Substitutions in a minibinder against a Pseudomonas DUF7832 protein

The target was a DUF7832 domain-containing protein from Pseudomonas, and the sequence used may represent a single domain of it.

Target sequence: MTYDDASLRALATLPHTALFVAWAVQRSLTSRNFQADFDYEINSLVERTLTPGLFFRQCCDSRLNAEDLNRQGNAFVAHYQAIENGQFAADCQDLLATKGDRPSSVADTWDNFDRLKPRLDERFAQWQKDLYLATSTTI

The site under study was mostly helical, with a few loop residues, and mixed charged, polar and nonpolar side chains. The binder was a 69-residue miniprotein with three helices and an acidic loop between the second and third.

Starting binder sequence: SPSKEDIKEIAAELKADPNALKDDPEKQQKLIAFFLDDDYDDDDDEEFYALQKPITQYLSSLLAAPAAQ

Folding the sequences together gives this model.
Amino acid sequence: MTYDDASLRALATLPHTALFVAWAVQRSLTSRNFQADFDYEINSLVERTLTPGLFFRQCCDSRLNAEDLNRQGNAFVAHYQAIENGQFAADCQDLLATKGDRPSSVADTWDNFDRLKPRLDERFAQWQKDLYLATSTTI
Amino acid sequence: SPSKEDIKEIAAELKADPNALKDDPEKQQKLIAFFLDDDYDDDDDEEFYALQKPITQYLSSLLAAPAAQ
Repeated sequence: MTYDDASLRALATLPHTALFVAWAVQRSLTSRNFQADFDYEINSLVERTLTPGLFFRQCCDSRLNAEDLNRQGNAFVAHYQAIENGQFAADCQDLLATKGDRPSSVADTWDNFDRLKPRLDERFAQWQKDLYLATSTTI
Repeated sequence: SPSKEDIKEIAAELKADPNALKDDPEKQQKLIAFFLDDDYDDDDDEEFYALQKPITQYLSSLLAAPAAQ
């Protein structure tokens, strides 16, 4: 286990983690062992015959572990979800909350995935750029 | 290109001293390139896996520091 218990609990208890994992699968941020273990389920997820929530329950036992992601995925999660502002939770609230809904109510749908995916792509690309630039602008 | 052994040495330096890289932009760039572009299978190297946490903490701290914008 590469994350301490507090980091794993925060990540595993977010109601939107299943959508994040589905995105990570499609972005090739899962570990090679994960890809080998769940080859058929990954194909079903990509073809959209298996929803993100069902994938997450079946393949991850509804918990995201550090061993499920490759090093790039773990570094991004540590950045995106480890800071005190909880940027992933804020983005999910911004994009997936419906007016009047309870805070944790997220339907397991590809519509919700499609709402979140462009923001995740943007956050990931900005993270890569910011990290690269940080070493170029450090004195 | 940076090797896994190079990154393991950097990780050990960071574990011993979180400020080890402050005056070493070459090692900083090696670390970033390794983590942004590599498709290595980290799952089969327990020593590297155990050293990954100092690296991810360092990378997160770079983005938390005041940016020169």

All structures and binding changes described here came from a computational model judging predicted interfaces, and none was measured. Each variant was made from, and compared with, the best design so far, called the incumbent. The starting design could not be placed reliably on the target. Residues belong to the binder unless identified as the target's.

1. Phe34Tyr+Asp42Trp+Asp43Ala changed one residue in helix 2 and two in the loop, none with assignable contacts in the starting design. Placed in the incumbent, these substitutions left predicted binding about where it was. Tyr34 lay against target Arg71 and hydrogen-bonded to it through the binder backbone, Ala43 grazed the same arginine, and Trp42 found no lasting partner. The starting design was retained.

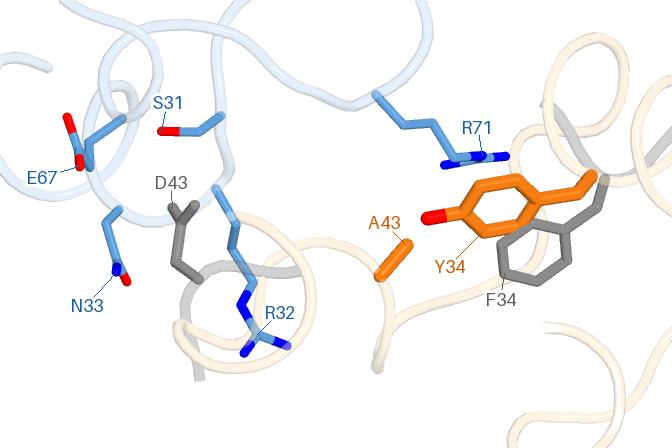
Phe34Tyr and Asp43Ala near target Ser31, Arg32, Asn33, Glu67 and Arg71, with old side chains gray, new ones orange and target residues blue. The close-ups each come from a single predicted structure, whose polar contacts are dashed; the text goes by what most predictions agree on, which may be fewer bonds.

2. Thr56Ile+Ser60Gln+Pro66His replaced three helix 3 residues whose contacts were likewise undefined. Checked in silico, the variant looked like a large upgrade, and it became the incumbent. Ile56 packed against target Asn74 and Ala75, Gln60 touched target Ala78 and hydrogen-bonded to its backbone, and His66 rested on target Leu133 and Ala134. Added nonpolar surface, a longer polar reach and removal of a helix-disrupting proline could all have helped, but their contributions were not separated.

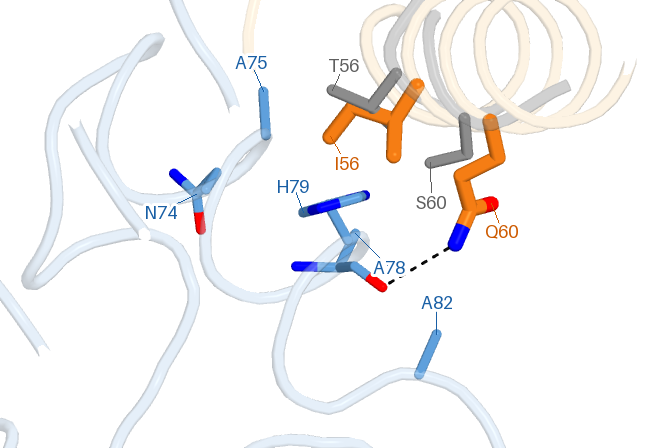
Thr56Ile and Ser60Gln with target Asn74, Ala75, Ala78, His79 and Ala82.

3. Asp6Glu+Gln52Arg+Leu62Ile altered a helix 1 residue with no steady contact and two helix 3 residues, Gln52 on target Asn74 and Leu62 on target Ala134. Predicted affinity declined from the incumbent. Arg52 formed salt bridges with target Asp4 and Asp5, Ile62 lay on target Leu131, and Lys53 reached target Tyr3, but Tyr49 lost its hydrogen bond to the backbone of target Leu69. The new charge pairing may have come at the expense of how helix 3 sat.

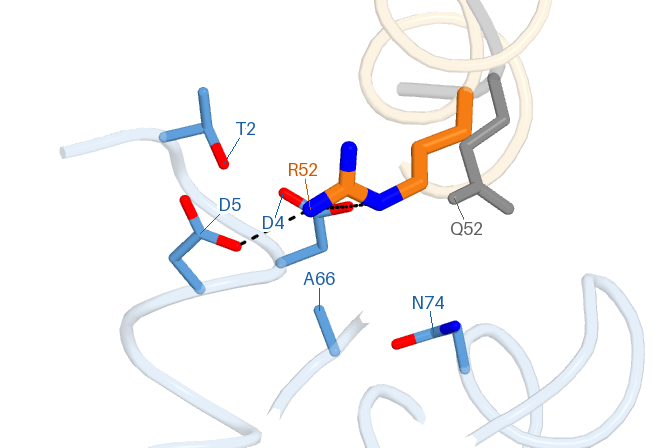
Gln52Arg with target Thr2, Asp4, Asp5, Ala66 and Asn74.

4. Phe34Tyr+Tyr40Phe+Tyr49Glu changed three aromatic residues. Phe34 and loop residue Tyr40 had leaned on target Arg71, while Tyr49 in helix 3 had touched target Ala66 and hydrogen-bonded to the backbone of target Leu69. Together the substitutions weakened modelled binding. Tyr34 preserved the contacts at its position, but Phe40 only skimmed the arginine, Glu49 had no stable contact, and Gln52 left target Asn74. Lost aromatic packing at 40 or 49 was a plausible cause.

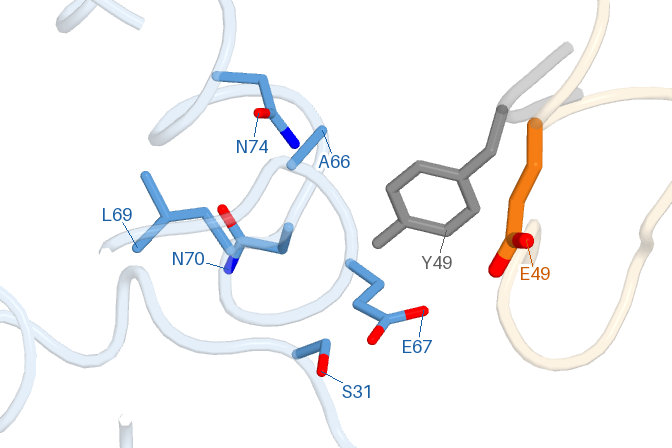
Tyr49Glu with target Ala66, Glu67, Leu69 and Asn70.

5. Tyr49Phe removed only the hydroxyl from the residue that contacted target Ala66 and Leu69. Per the model, it probably did not alter affinity, and the incumbent stayed. Phe49 lacked the hydrogen bond but packed against target Ala66 and Glu67. Elsewhere, Asp43 gained contacts with target Ser31 and Arg32, while Gln52 lost target Asn74. The hydroxyl appeared dispensable as long as the ring remained.

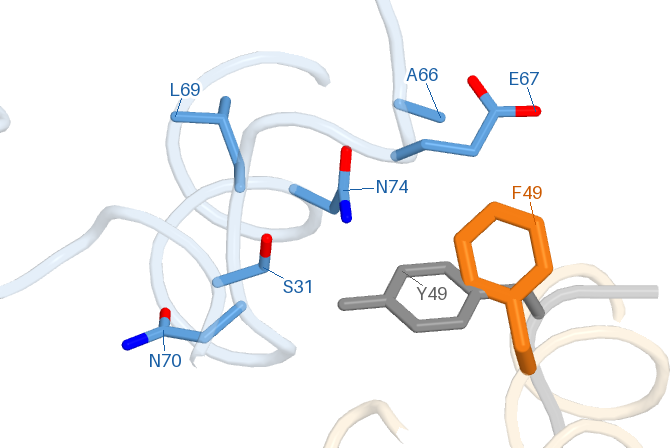
Tyr49Phe with target Ala66, Glu67, Leu69 and Asn70.

6. Asp43Glu lengthened an acidic loop residue that had only brushed target Arg32. Against the target, this variant was predicted to perform better than the incumbent, and it was carried forward. Glu43 still made only glancing contact with that arginine, so the contacts did not explain the gain. A longer reach toward the positive charge or a change in loop conformation was possible.

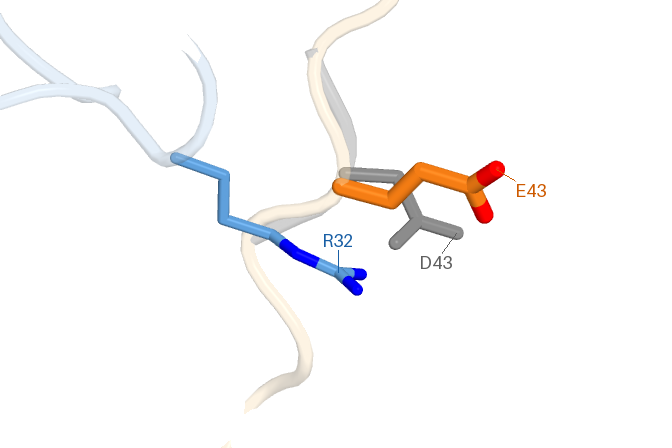
Asp43Glu with target Arg32.

7. Leu63Lys put a charge at a helix 3 position that had nestled against target His79, Asp130 and Leu131. In the incumbent, it shifted computed binding very unfavorably, and the binder could no longer be positioned with confidence. The leucine probably served as a nonpolar anchor, in a place where even the nearby target aspartate could not repay the cost of stripping water from a lysine.

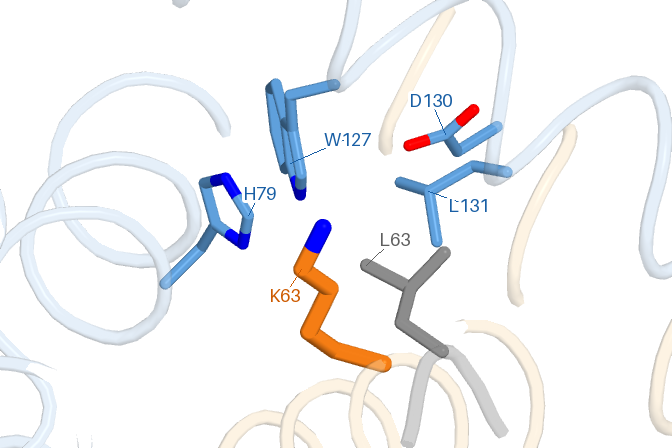
Leu63Lys with target His79, Trp127, Asp130 and Leu131.

8. Pro25Ile replaced a helix 2 proline that had no persistent target contact. On computational checking, it looked like a downgrade. Ile25 did pack against target Ile139, the last residue of that chain, so the contacts gave no clear reason for the loss. The proline may have helped shape the beginning of its helix.

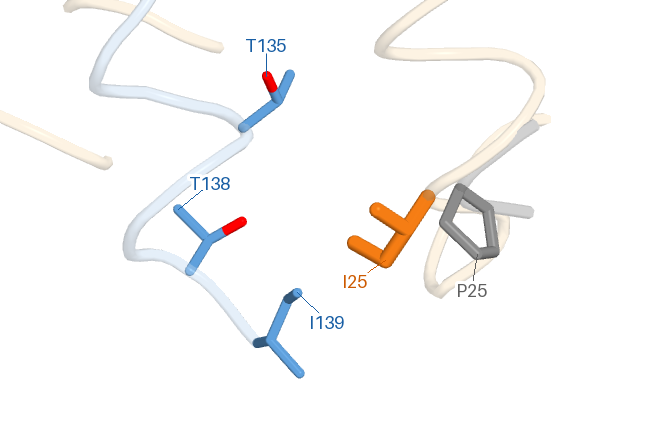
Pro25Ile with target Thr135, Thr138 and Ile139.

9. Asp38Gly removed a loop side chain that had hydrogen-bonded to target Gln72. The affinity prediction showed a steep decline from the incumbent. Gly38 hardly reached the glutamine, and farther along the loop Asp44 lost its packing on target Arg32 and its hydrogen bonds to the backbone of target Arg32 and Asn33. Losing a polar attachment while adding glycine's flexibility probably unsettled the loop more widely.

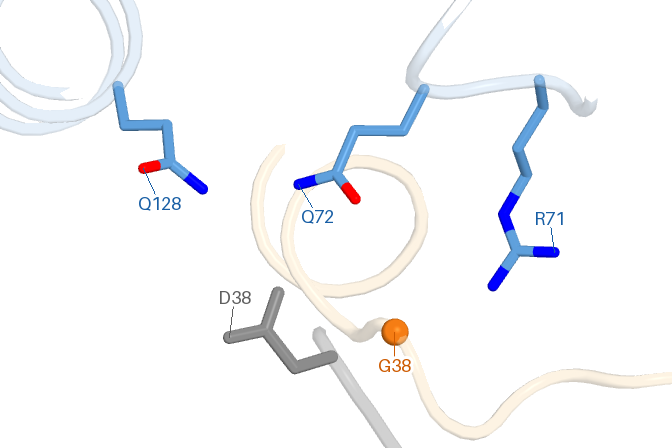
Asp38Gly with target Arg71, Gln72 and Gln128.

10. Leu62Lys changed the helix 3 leucine that rested on target Ala134. The substitution weakened predicted binding. Lys62 made only marginal contact with target Ala134 and Thr135. An alanine methyl group offers nothing to a charged amine, so the leucine was probably the better match for this small nonpolar surface.

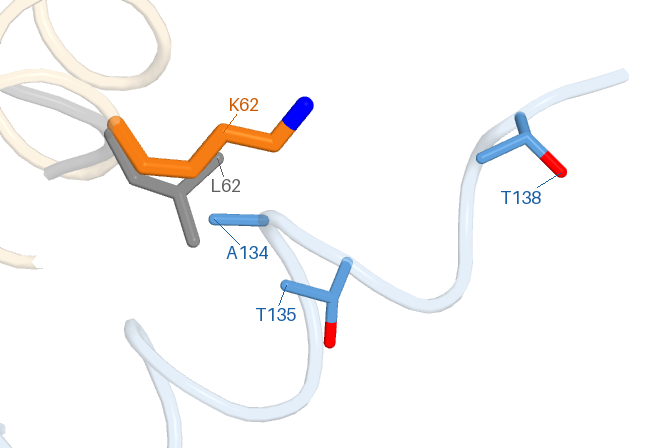
Leu62Lys with target Ala134, Thr135 and Thr138.

11. Asp41Gly removed the loop carboxylate that had formed a salt bridge with target Arg32. According to the model, it probably lowered affinity. Gly41 merely grazed target Arg32 and Arg71, and Asp44 lost both its packing and its hydrogen bond at target Asn33. The missing charge pair was the simplest explanation, although a looser loop may have contributed.

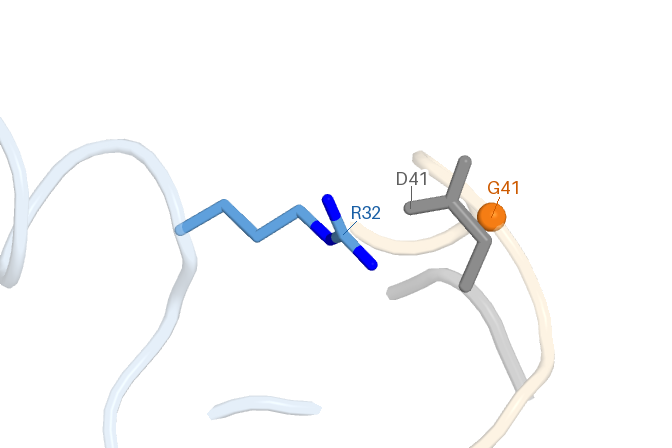
Asp41Gly with target Arg32.

12. Ile56Asn placed an amide where the helix 3 isoleucine had packed against target Tyr3, Asn74 and Ala75. The variant performed far worse than the incumbent in the prediction. Asn56 lay against target Ala75 and Ala78, and Asp44 lost its hydrogen bonds to the backbone of target Arg32 and Asn33. A polar group was probably poorly suited to these alanines, whose side chains could not replace its hydrogen bonds to water.

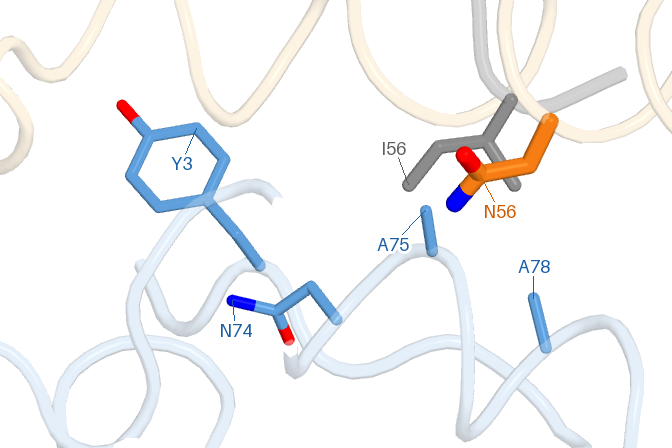
Ile56Asn with target Tyr3, Asn74, Ala75 and Ala78.

13. Ile56Met offered a longer, unbranched nonpolar side chain to the same patch of target Tyr3, Asn74 and Ala75. Introduced into the incumbent, it shifted modelled binding sharply for the worse. Met56 kept those partners, but Asp41 and Asp44 lost their hold on target Arg32. New contacts from Gln28 to target Thr135 and from Glu43 to target Asn33 did not compensate. Nonpolar character alone seemed insufficient, and shape at 56 may have influenced how the loop met the target.

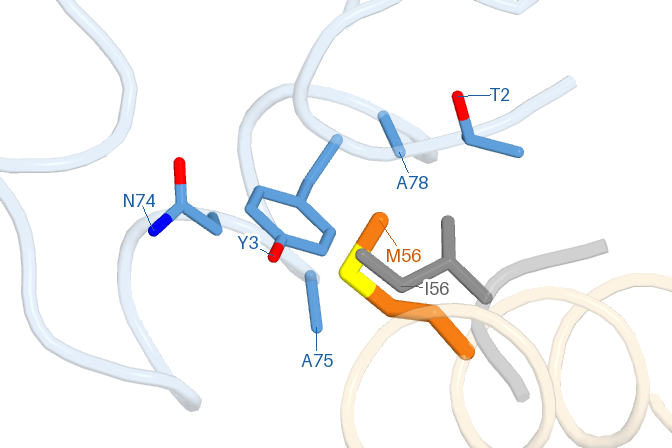
Ile56Met with target Thr2, Tyr3, Asn74, Ala75 and Ala78.

14. Gln52Glu exchanged an amide for a carboxylate at a helix 3 position then touching target Tyr3 and Asn74. In silico, it looked like a major downgrade. Glu52 kept only the tyrosine contact, and Asp44 lost its hydrogen bonds to target Arg32 and Asn33. Negative charge may have been unwelcome near target Asp4 and Asp5, which an arginine at this position had reached in variant 3.

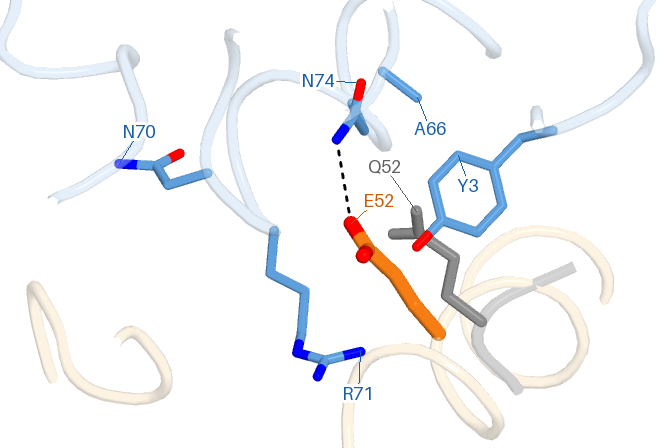
Gln52Glu with target Tyr3, Ala66, Asn70, Arg71 and Asn74.

15. Ile55Leu moved the branch point of a helix 3 side chain that had no steady contact with the target. Computed affinity improved over the incumbent, and the variant took its place. Leu55 had no steady contact either, so the benefit was presumably indirect. Leucine generally favors helices more than isoleucine does, and it may also have fitted the binder's own packing better.

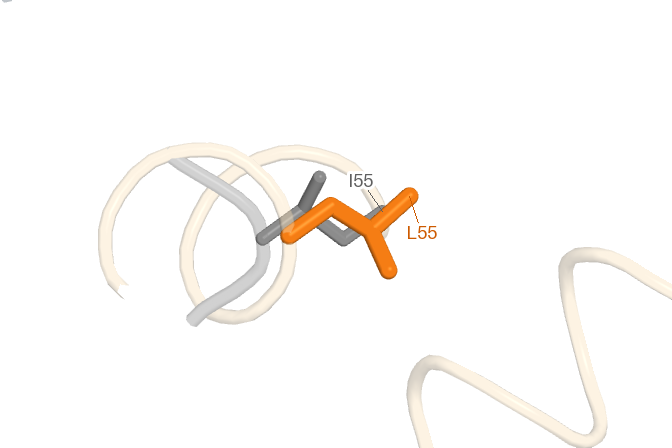
Ile55Leu, with no target residue close enough to be drawn.

16. Asp37Asn neutralized a loop residue whose backbone hydrogen-bonded to target Arg71. This substitution weakened binding in the model. The backbone bond survived, but Asp38 lost its bond to target Gln72, Asp42 lost its bond to the backbone of target Arg71, and Tyr49 left target Ala66. New packing by Glu43, Phe48 and Gln52 did not make up the difference. The charge at 37 may have helped attract the arginine or organize the loop.

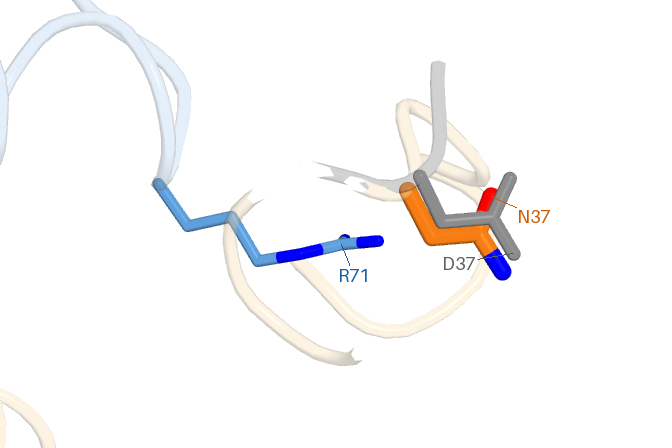
Asp37Asn with target Arg71.

17. Phe34Tyr, now alone, added a hydroxyl to the helix 2 residue that held target Arg71 through packing and a backbone hydrogen bond. Per the model, it probably left affinity unchanged, and it was not adopted. Tyr34 preserved both interactions. Gln29 gained target Thr135, while Asp42 and Gln52 lost some contact with target Arg71 and His66 left target Ala134. Either ring appeared adequate beside the arginine.

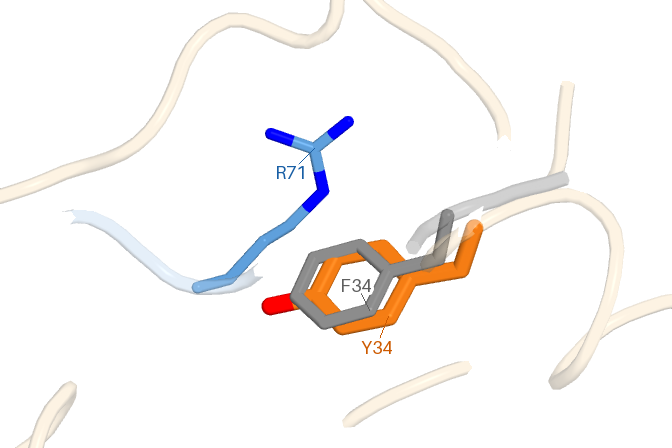
Phe34Tyr with target Arg71.

18. Gln29Leu+Tyr40Asp+Leu63Ser spanned helix 2, the loop and helix 3. Gln29 had brushed target Thr135, Tyr40 had lain on target Arg71, and Leu63 had packed against target His79, Asp130 and Leu131. The variant was predicted to perform far worse than the incumbent. Leu29 and Ile32 gained target Tyr132, but Asp40 and Ser63 kept only faint contacts, and Asp38 and Asp42 lost hydrogen bonds to the target. Removal of Leu63 was a likely contributor given variant 7, though it was not isolated here.

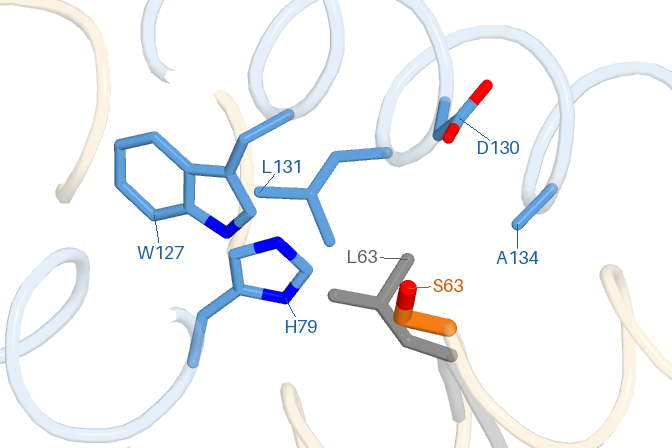
Leu63Ser with target His79, Trp127, Asp130, Leu131 and Ala134.

19. Ile56Leu substituted an isomer for the isoleucine lying on target Asn74 and Ala75. Placed in the incumbent, it produced a large unfavorable shift in predicted binding. Leu56 touched both residues and target Tyr3 as well. However, Asp38 lost target Gln72, Leu59 lost target Leu131, and Gln52 moved from target Arg71 to target Asn74. With the asparagine and methionine results, this suggested that the position needed isoleucine's combination of nonpolar surface and branching close to the backbone.

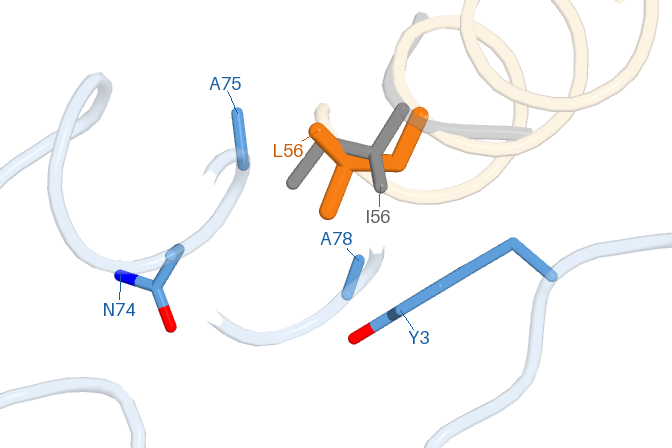
Ile56Leu with target Tyr3, Asn74, Ala75 and Ala78.

The best design overall was variant 15, which carried Asp43Glu+Ile55Leu+Thr56Ile+Ser60Gln+Pro66His relative to the start. It was predicted to bind far better than the starting design, and its interface was modelled with confidence.

Final binder sequence: SPSKEDIKEIAAELKADPNALKDDPEKQQKLIAFFLDDDYDDEDDEEFYALQKPLIQYLQSLLAAHAAQ

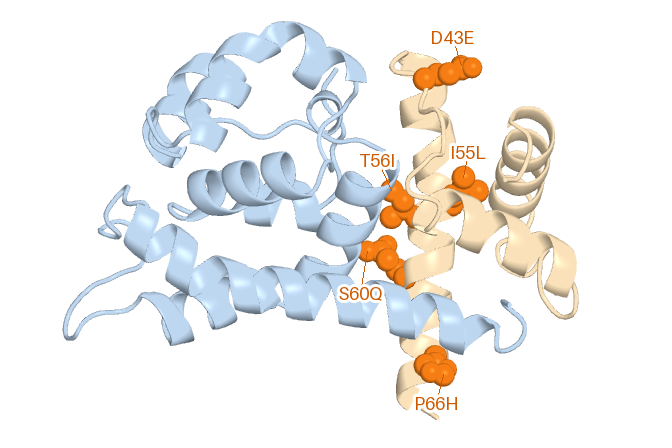
The final complex, with the target pale blue, the binder pale orange and the side chains that differ from the start as orange spheres.

The predictions favored a binder that combined closely fitted nonpolar packing with an acidic loop. Helix 3 did best with isoleucine at 56 against target Asn74 and Ala75, leucine at 63 against target His79, Asp130 and Leu131, leucine at 62 on target Ala134, and neutral glutamine at 52. Gln60 and His66 reached target Ala78 and target Leu133 and Ala134, respectively, but were never tested alone. Ile32, Phe35, Leu36 and Leu59 supplied further nonpolar contacts and were never varied.

In the loop, the predictions favored aspartates at 37, 38 and 41, facing target Arg71, Gln72 and Arg32, respectively. Asp42 also paired with target Arg71, and Asp44 bonded to the backbone of target Asn33. Aromatic rings at 34 and 40 lay against target Arg71, and another at 49 covered target Ala66 and Glu67, with phenylalanine and tyrosine about equivalent at 34 and 49. Glu43 and Leu55 were preferred despite little or no direct contact.

The changes to avoid, on these predictions, were lysine at 62 or 63, glutamate at 52, glycine at 38 or 41, loss of the charge at 37, isoleucine in place of Pro25, and even close nonpolar substitutes for Ile56. Additional contacts were not enough in themselves, since several variants gained them and still lost predicted affinity, often while disturbing the loop's hydrogen bonds to the target.